Engineer: The target is a ketosteroid isomerase-related protein from Actinomycetes.

Target sequence: MSKTVDDNTPLAGANSPFFRIIKEGLDGLADGEDYYDLLAEDVVFEYLITVPGYPRRVEGRQGIIDLYSDYGDYVTLRSADNLHVHHDPRTSTVVLEYEVHGTSAVTGRPYDNRFVSVVTIKDRKVTHWRDYLDPIAVFDAQGWPQDRSS

Starting minibinder: MSLEELLEKIKGASKEDFERLLSEFFSSNGPMAAGQLFYEIRMDPEYKKKFSSKELVKVFRRLFKEYDQ

Structure prediction before any mutation:
């Protein structure tokens, strides 16, 4: 009996649309039972295009767990799609382009975002993750208009 | 009240004061800053001790509905 994916599915969980599309895109290059398990303990994340106030750099798997462990409380991801994969074996880098679709629990509005994730893999684990997202999608979903005059 | 002033005032605020301050901010600025404010408060260690993420979401959702009319 399948678990429901429309109610508070953890972002990193085995049944998460996010984990499934990442696993598909990495195509067996990394080992893991869920998203956090794909990450090396000393992984480095960089958020290169993101929303204000978001960390620009996170070091360590634990830091990522801390950042996202409650994600499913404020966003319900229903699906992910439009995957495009670019693999450079010489640098052990996989570039993933994909979309996610869900609902904000904060606003009740739809959340539809698009990502580019540049993922480096060493010894069957993700060691570096450089992330680009559409901040307008976050603003539309979460009610995040900014006063740009300051 | 500015976002920066709000963030300073909610440090150490009681749960009752927190909801009041948020309501005043939304009343002055509308709910359009909800996402940034939610993120900033969610990442504050003092508020993680006081509110679970589920409690915080409930407060924001209620206020957002109230002021997004």
């Amino acid at each position: 009996m399948s678990k429901t994916v429309d109610d508070n599915t953890p972002l990193a969980g085995a049944n998460s649309p996010f984990f499934r599309i990442i696993k598909e895109g990495l195509d067996g290059l990394a080992d893991g039972e869920d998203y956090y398990d794909l990450l090396a303990e000393d992984v480095v994340f960089e958020y290169l295009i993101t929303v204000p106030g978001y960390p620009r750099r996170v070091e360590g798997r634990q830091g990522i767990i801390d950042l996202y462990s409650d994600y499913g409380d404020y966003v319900t991801l229903r699906s992910a799609d439009n995957l495009h994969v670019h693999h450079d074996p010489r640098t052990s880098t996989v570039v993933l382009e994909y979309e996610v679709h869900g609902t904000s629990a904060v606003t009740g509005r739809p959340y539809d975002n698009r990502f580019v994730s540049v993922v480096t893999i060493k010894d069957r684990k993700v060691t570096h993750w450089r992330d680009y997202l559409d901040p307008i999608a976050v603003f539309d979903a979460q009610g995040w208009p900014q006063d740009r005059s300051s | 009240m500015s976002l920066e002033e709000l963030l300073e005032k909610i440090k150490g605020a009681s749960k009752e004061d927190f909801e009041r301050l948020l309501s005043e901010f939304f009343s002055s600025n509308g709910p359009m800053a909800a996402g940034q404010l939610f993120y900033e408060i969610r990442m504050d260690p003092e508020y993680k001790k006081k509110f679970s993420s589920k409690e915080l979401v409930k407060v924001f959702r209620r206020l957002f509905k109230e002021y997004d009319q």

Analyst: Every structure and binding change discussed here comes from computation, not from experimental observation.

Engineer: The first round is Arg61Met, in the binder's fifth helix. What happens when this arginine, which rests against the target's Val106 and Thr107, is replaced?

Analyst: The replacement is predicted to diminish binding sharply, and the start remains the reference. No reliable bound arrangement emerges. Methionine is long and flexible too, so the missing charge or hydrogen-bonding groups may matter.

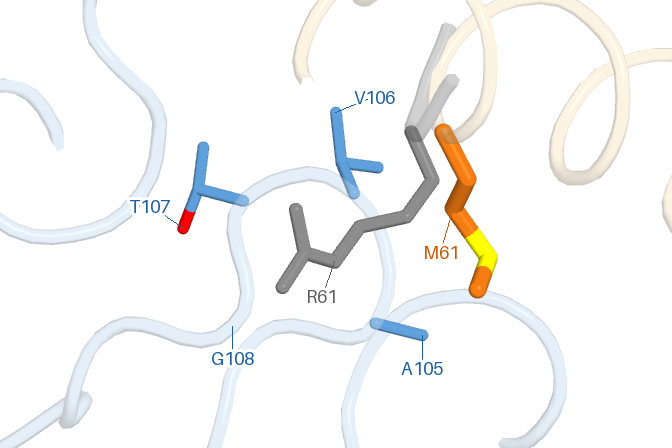
Arg61Met near the target's Val106 and Thr107, with the old side chain gray, the new one orange and target residues blue. Dashes in these pictures mark polar contacts in a single prediction; only those that persist from model to model count as bonds in the text.

Engineer: What about Val57Tyr? That valine, in the same helix, touches the target's Tyr74 and Ala105.

Analyst: A large predicted loss. The binder's placement becomes uncertain, perhaps because a site that suits a small branched side chain has no room for a ring.

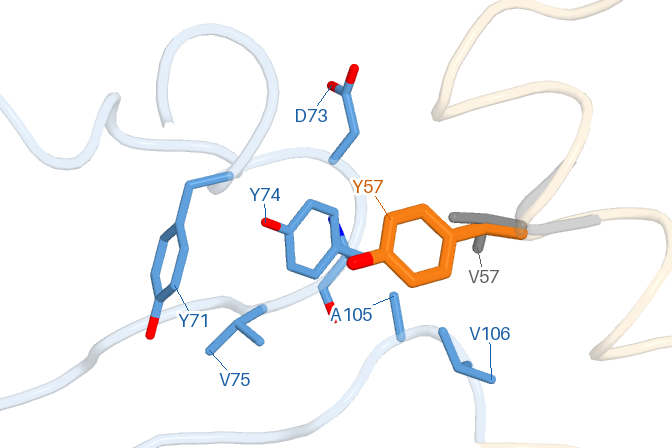
Val57Tyr with the target's Tyr74, Ala105 and Val106.

Engineer: And Arg61Tyr, at the arginine beside the target's Val106 and Thr107?

Analyst: That is predicted to diminish binding greatly, again without a dependable pose. Tyrosine can hydrogen-bond, but like methionine it is uncharged, which hints that this position prefers a positive side chain.

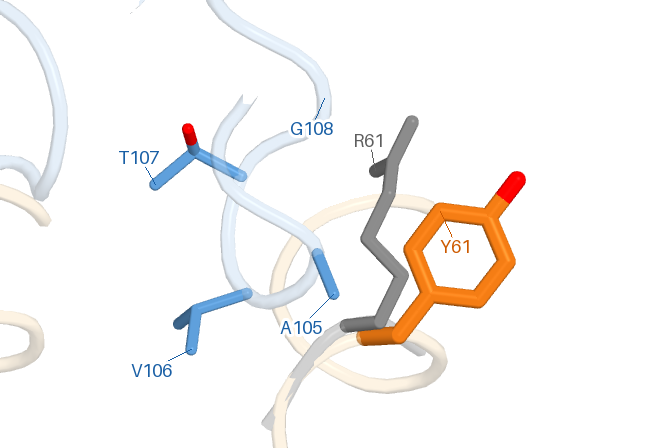
Arg61Tyr beside the target's loop from Ala105 to Gly108.

Engineer: In the third helix, the binder's Met43 leans on the target's Leu67. How does Met43Phe fare?

Analyst: It is predicted to boost binding and becomes the reference. Phenylalanine keeps Leu67 and also reaches the target's Gly53 and Tyr54, so its flat ring probably covers this patch more fully. Elsewhere, the binder's Tyr39 gains a hydrogen bond to the target's Gln142, and its Lys48 one to the backbone of Asp66.

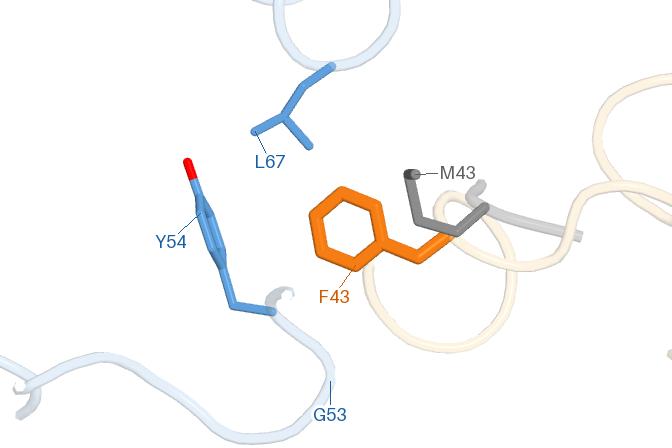
Met43Phe with the target's Gly53, Tyr54 and Leu67.

Engineer: Next is Gly35Val/Arg61Lys. Gly35 shares a backbone hydrogen bond with the target's Gln142, while Arg61 touches Val106 and Thr107 and bonds to the latter's backbone.

Analyst: The pair brings a predicted gain, and both carry forward. The pose shifts, with Val35 meeting the target's Phe139 and Lys61 retaining only Val106. Valine plausibly adds nonpolar contact while lysine preserves the charge, but neither can be credited alone.

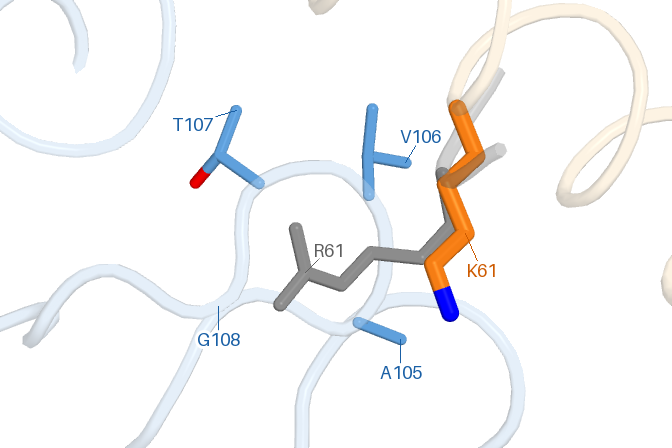
Arg61Lys near the target's Val106 and Thr107.

Engineer: What does Pro31Arg do? The proline, in the third helix, lies against the target's Trp144 and Pro145.

Analyst: It is predicted to boost binding substantially, giving a new reference. Arginine hydrogen-bonds to the backbone of the target's Gln142 and touches Gly143, while the binder's Met32 moves onto Trp144. Gln142 ends a helix, where free carbonyls likely welcome a positive hydrogen-bond donor.

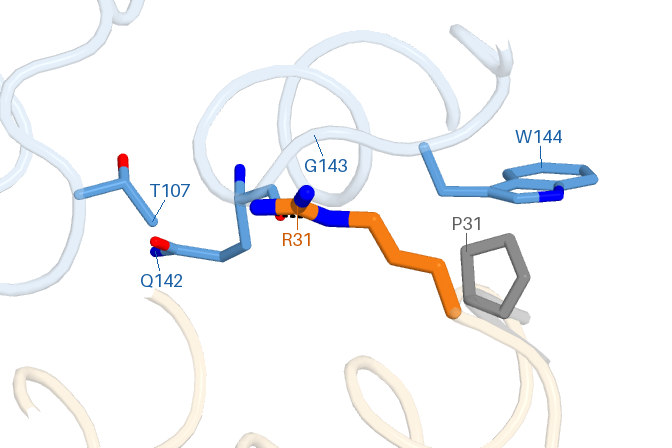
Pro31Arg with the target's Gln142, Gly143 and Trp144.

Engineer: The binder's Phe38 contacts the target's Tyr74, Val106 and Gln142. What comes of Phe38Leu?

Analyst: A large predicted loss, so phenylalanine stays. Leucine only grazes Tyr74 and Val106, and the binder's Tyr39 loses its bond to the backbone of the target's Val138. Being hydrophobic seems insufficient without the ring's reach.

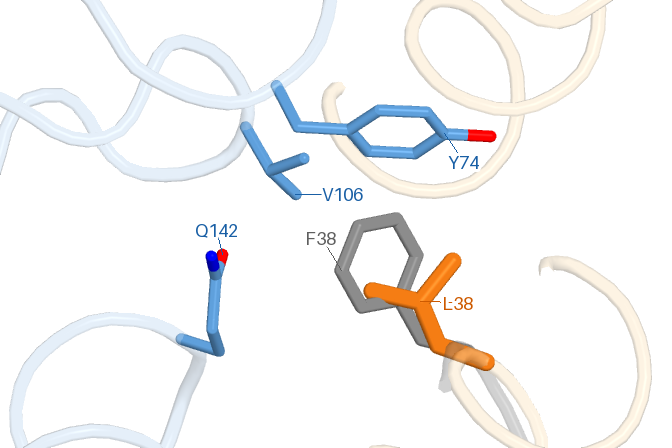
Phe38Leu among the target's Tyr74, Val106 and Gln142.

Engineer: And Ser27Ala, in the second helix, where the serine has no consistent contact with the target?

Analyst: Predicted binding is essentially unchanged, and the reference keeps serine. Alanine makes no lasting contact either, which probably explains the indifference.

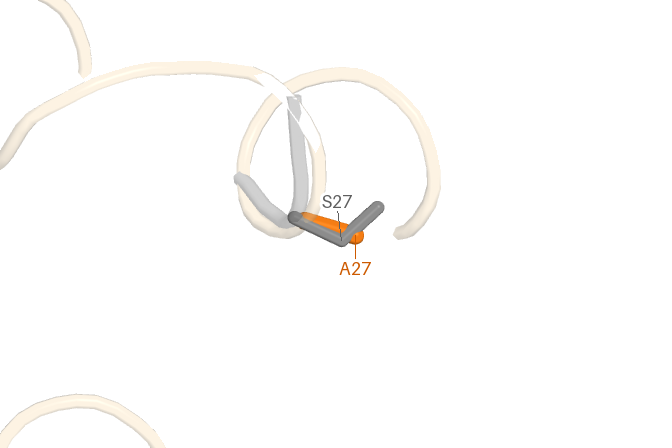
Ser27Ala, with no target residue close enough to be drawn.

Engineer: Now Tyr39Arg. The tyrosine sits against the target's Val138, Phe139 and Gln142, hydrogen-bonding to Gln142 and the Val138 backbone.

Analyst: This is predicted to diminish binding severely, and is dropped. No trustworthy complex results. Arginine can donate hydrogen bonds, but it presumably brings a charge into a largely nonpolar patch better served by a ring.

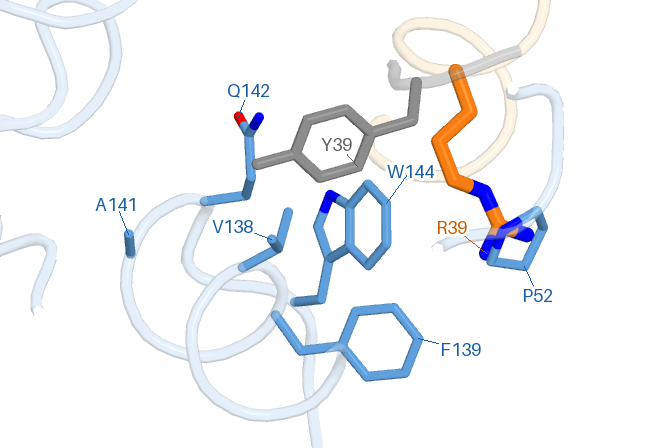
Tyr39Arg near the target's Val138, Phe139 and Gln142.

Engineer: How about Lys58Arg/Phe64Tyr, both in the fifth helix? Lys58 has no stable target contact, while Phe64 touches the target's Val106, Thr107 and Gln142.

Analyst: Together they give a predicted loss, and neither is kept. Arg58 stays unengaged. Tyr64 keeps Val106 and Thr107 and bonds to the Gln142 backbone, while the binder's Arg31 loses its own bond there. The hydroxyl may compete with Arg31, though the pairing leaves the cause open.

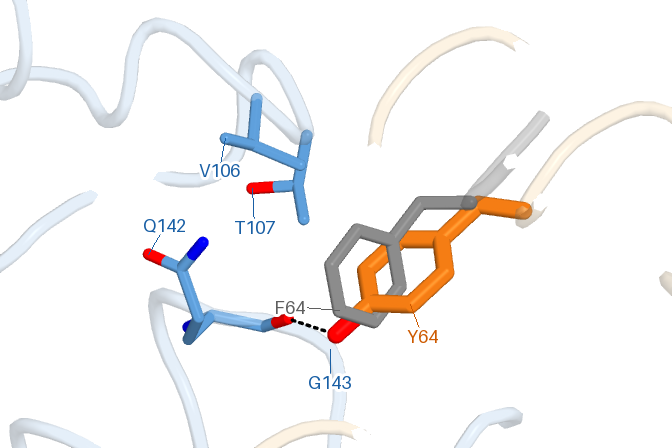
Phe64Tyr with the target's Val106, Thr107 and Gln142.

Engineer: In the reference, the binder's Arg42 lies along the target's Tyr74. What about Arg42Met?

Analyst: The result is a large predicted loss, so arginine remains. Methionine still touches Tyr74, so the local contacts don't explain it. Arginine's charge may suit the ring and the nearby acidic residues; the binder's Tyr39 also loses Phe139 and its bond to Val138.

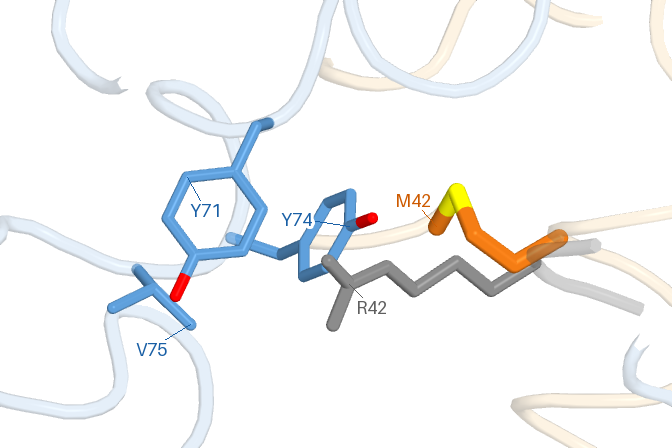
Arg42Met by the target's Tyr71, Tyr74 and Val75.

Engineer: Then Tyr39Glu/Lys48Arg. Tyr39 holds the target's Val138, Phe139 and Gln142. Lys48, in the fourth helix, bonds to the backbones of Asp66 and Leu67 and forms a salt bridge with Asp70.

Analyst: The combination is predicted to diminish binding heavily and is set aside. Arg48 preserves lysine's interactions. Glu39 still touches Val138 and bonds to Gln142, but gives up Phe139 and the backbone bond. That makes the missing tyrosine the likelier cause, although it isn't isolated.

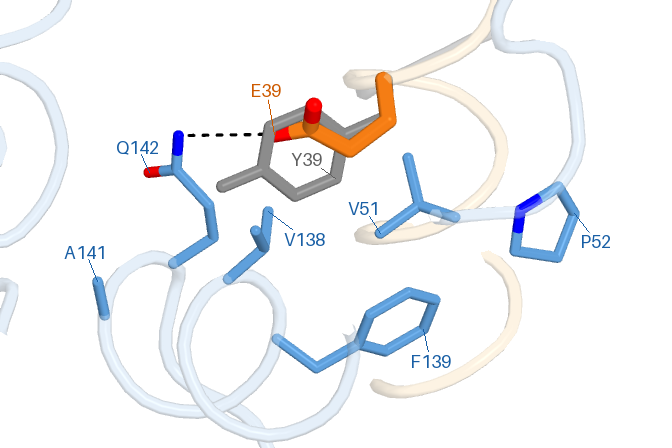
Tyr39Glu with the target's Val138, Phe139 and Gln142.

Engineer: And Met32Phe/Tyr39Glu? Met32 rests on the target's Trp144, and Tyr39 has those same partners.

Analyst: A predicted loss, milder than in the previous round, and the reference stands. Phe32 contacts both Trp144 and Phe139, while Glu39 touches Tyr54 and Val138 and hydrogen-bonds to Tyr54 and Gln142. The new ring may partly make up for the lost one, but neither replacement appears alone.

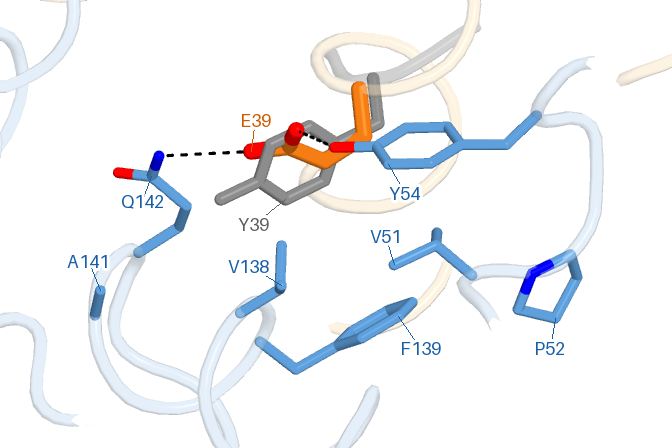
Tyr39Glu near the target's Tyr54, Val138, Phe139 and Gln142.

Engineer: The binder's Val57 now nestles among the target's Tyr74, Ala105 and Val106. What does Val57Arg do?

Analyst: It is predicted to diminish binding drastically, so valine stays. The binder finds no convincing placement. Tyrosine and arginine differ chemically but are both much larger than valine, suggesting a tight space.

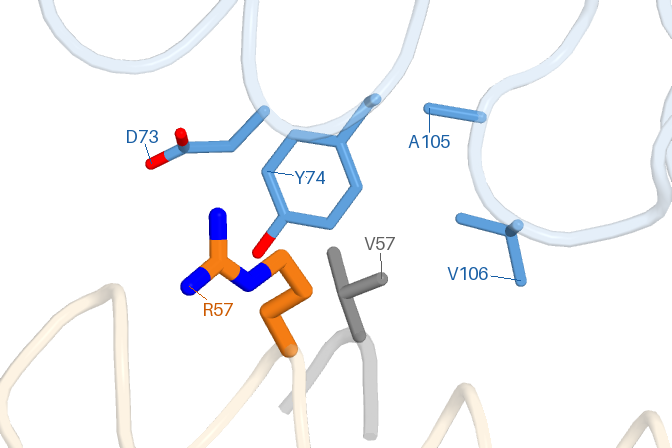
Val57Arg among the target's Asp73, Tyr74, Ala105 and Val106.

Engineer: What about Phe43Leu, where the ring currently meets the target's Gly53 and Tyr54?

Analyst: That brings a large predicted loss and is not kept. Leucine holds Tyr54 but misses Gly53, and the binder's Phe38 slips off Gln142. Since methionine also trails phenylalanine, a broad aromatic face appears to fit best.

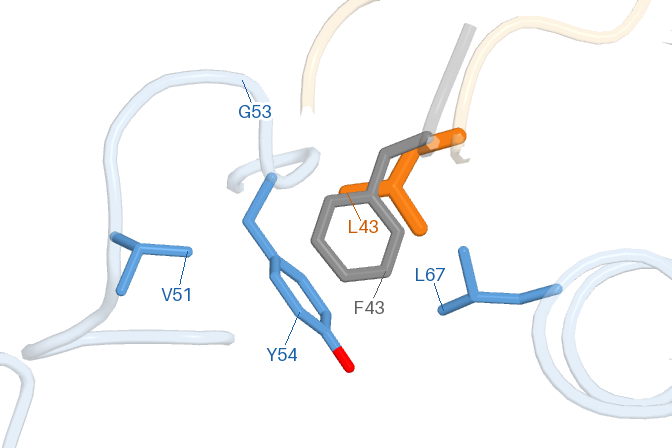
Phe43Leu with the target's Gly53, Tyr54 and Leu67.

Engineer: And Phe64Arg, replacing the ring against the target's Val106, Thr107 and Gln142?

Analyst: The predicted loss is large, leaving the reference as it is. The pose shifts, and Arg64 keeps Thr107 and bonds to the backbones of Gln142 and Gly143, but loses Val106 and approaches the target's like-charged Arg109. As in the round with Tyr64, the binder's Arg31 loses its bond to Gln142. Competition for that backbone could underlie both results, with repulsion adding to this one.

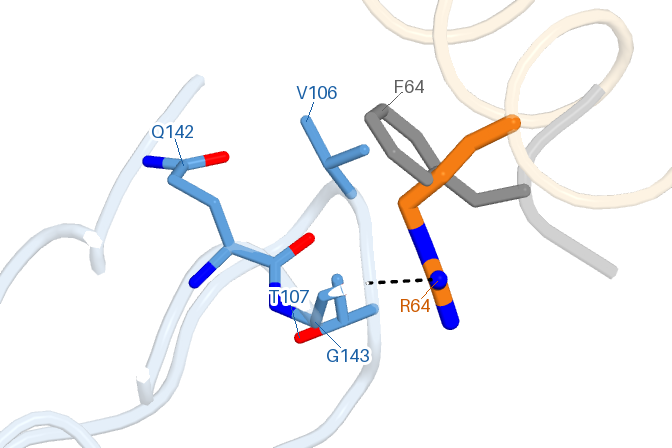
Phe64Arg with the target's Val106, Thr107, Gln142 and Gly143.

Engineer: Which design comes out best overall?

Analyst: The one carrying Pro31Arg/Gly35Val/Met43Phe/Arg61Lys, with a large predicted gain over the start and a confidently modelled interface.

Final sequence: MSLEELLEKIKGASKEDFERLLSEFFSSNGRMAAVQLFYEIRFDPEYKKKFSSKELVKVFKRLFKEYDQ

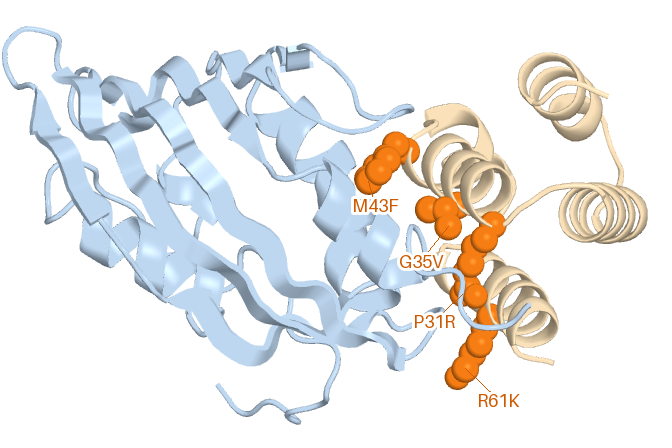
The final complex, with the target pale blue, the binder pale orange and side chains that differ from the start as orange spheres.

Engineer: So what does this target want from a binder?

Analyst: The predictions favor a set of aromatic side chains: Phe38 against the target's Tyr74 and Val106, Tyr39 against Val138, Phe139 and Gln142, Phe43 over Gly53 and Tyr54, and Phe64 by Val106 and Thr107. Binder position 57 wants something small and nonpolar like valine. Val35 and Met32 add nonpolar contact with the target's Phe139 and Trp144, though their separate worth is unknown.

Positive side chains are favored around these: Arg31 at the target's Gln142 backbone, Arg42 along Tyr74, Lys48 by Asp70, and probably lysine or arginine at 61. The predictions argue against leucine at 38 or 43, bulk at 57, charge at 39, methionine at 42, methionine or tyrosine at 61, and side chains at 64 that may compete with Arg31 for its hydrogen bond.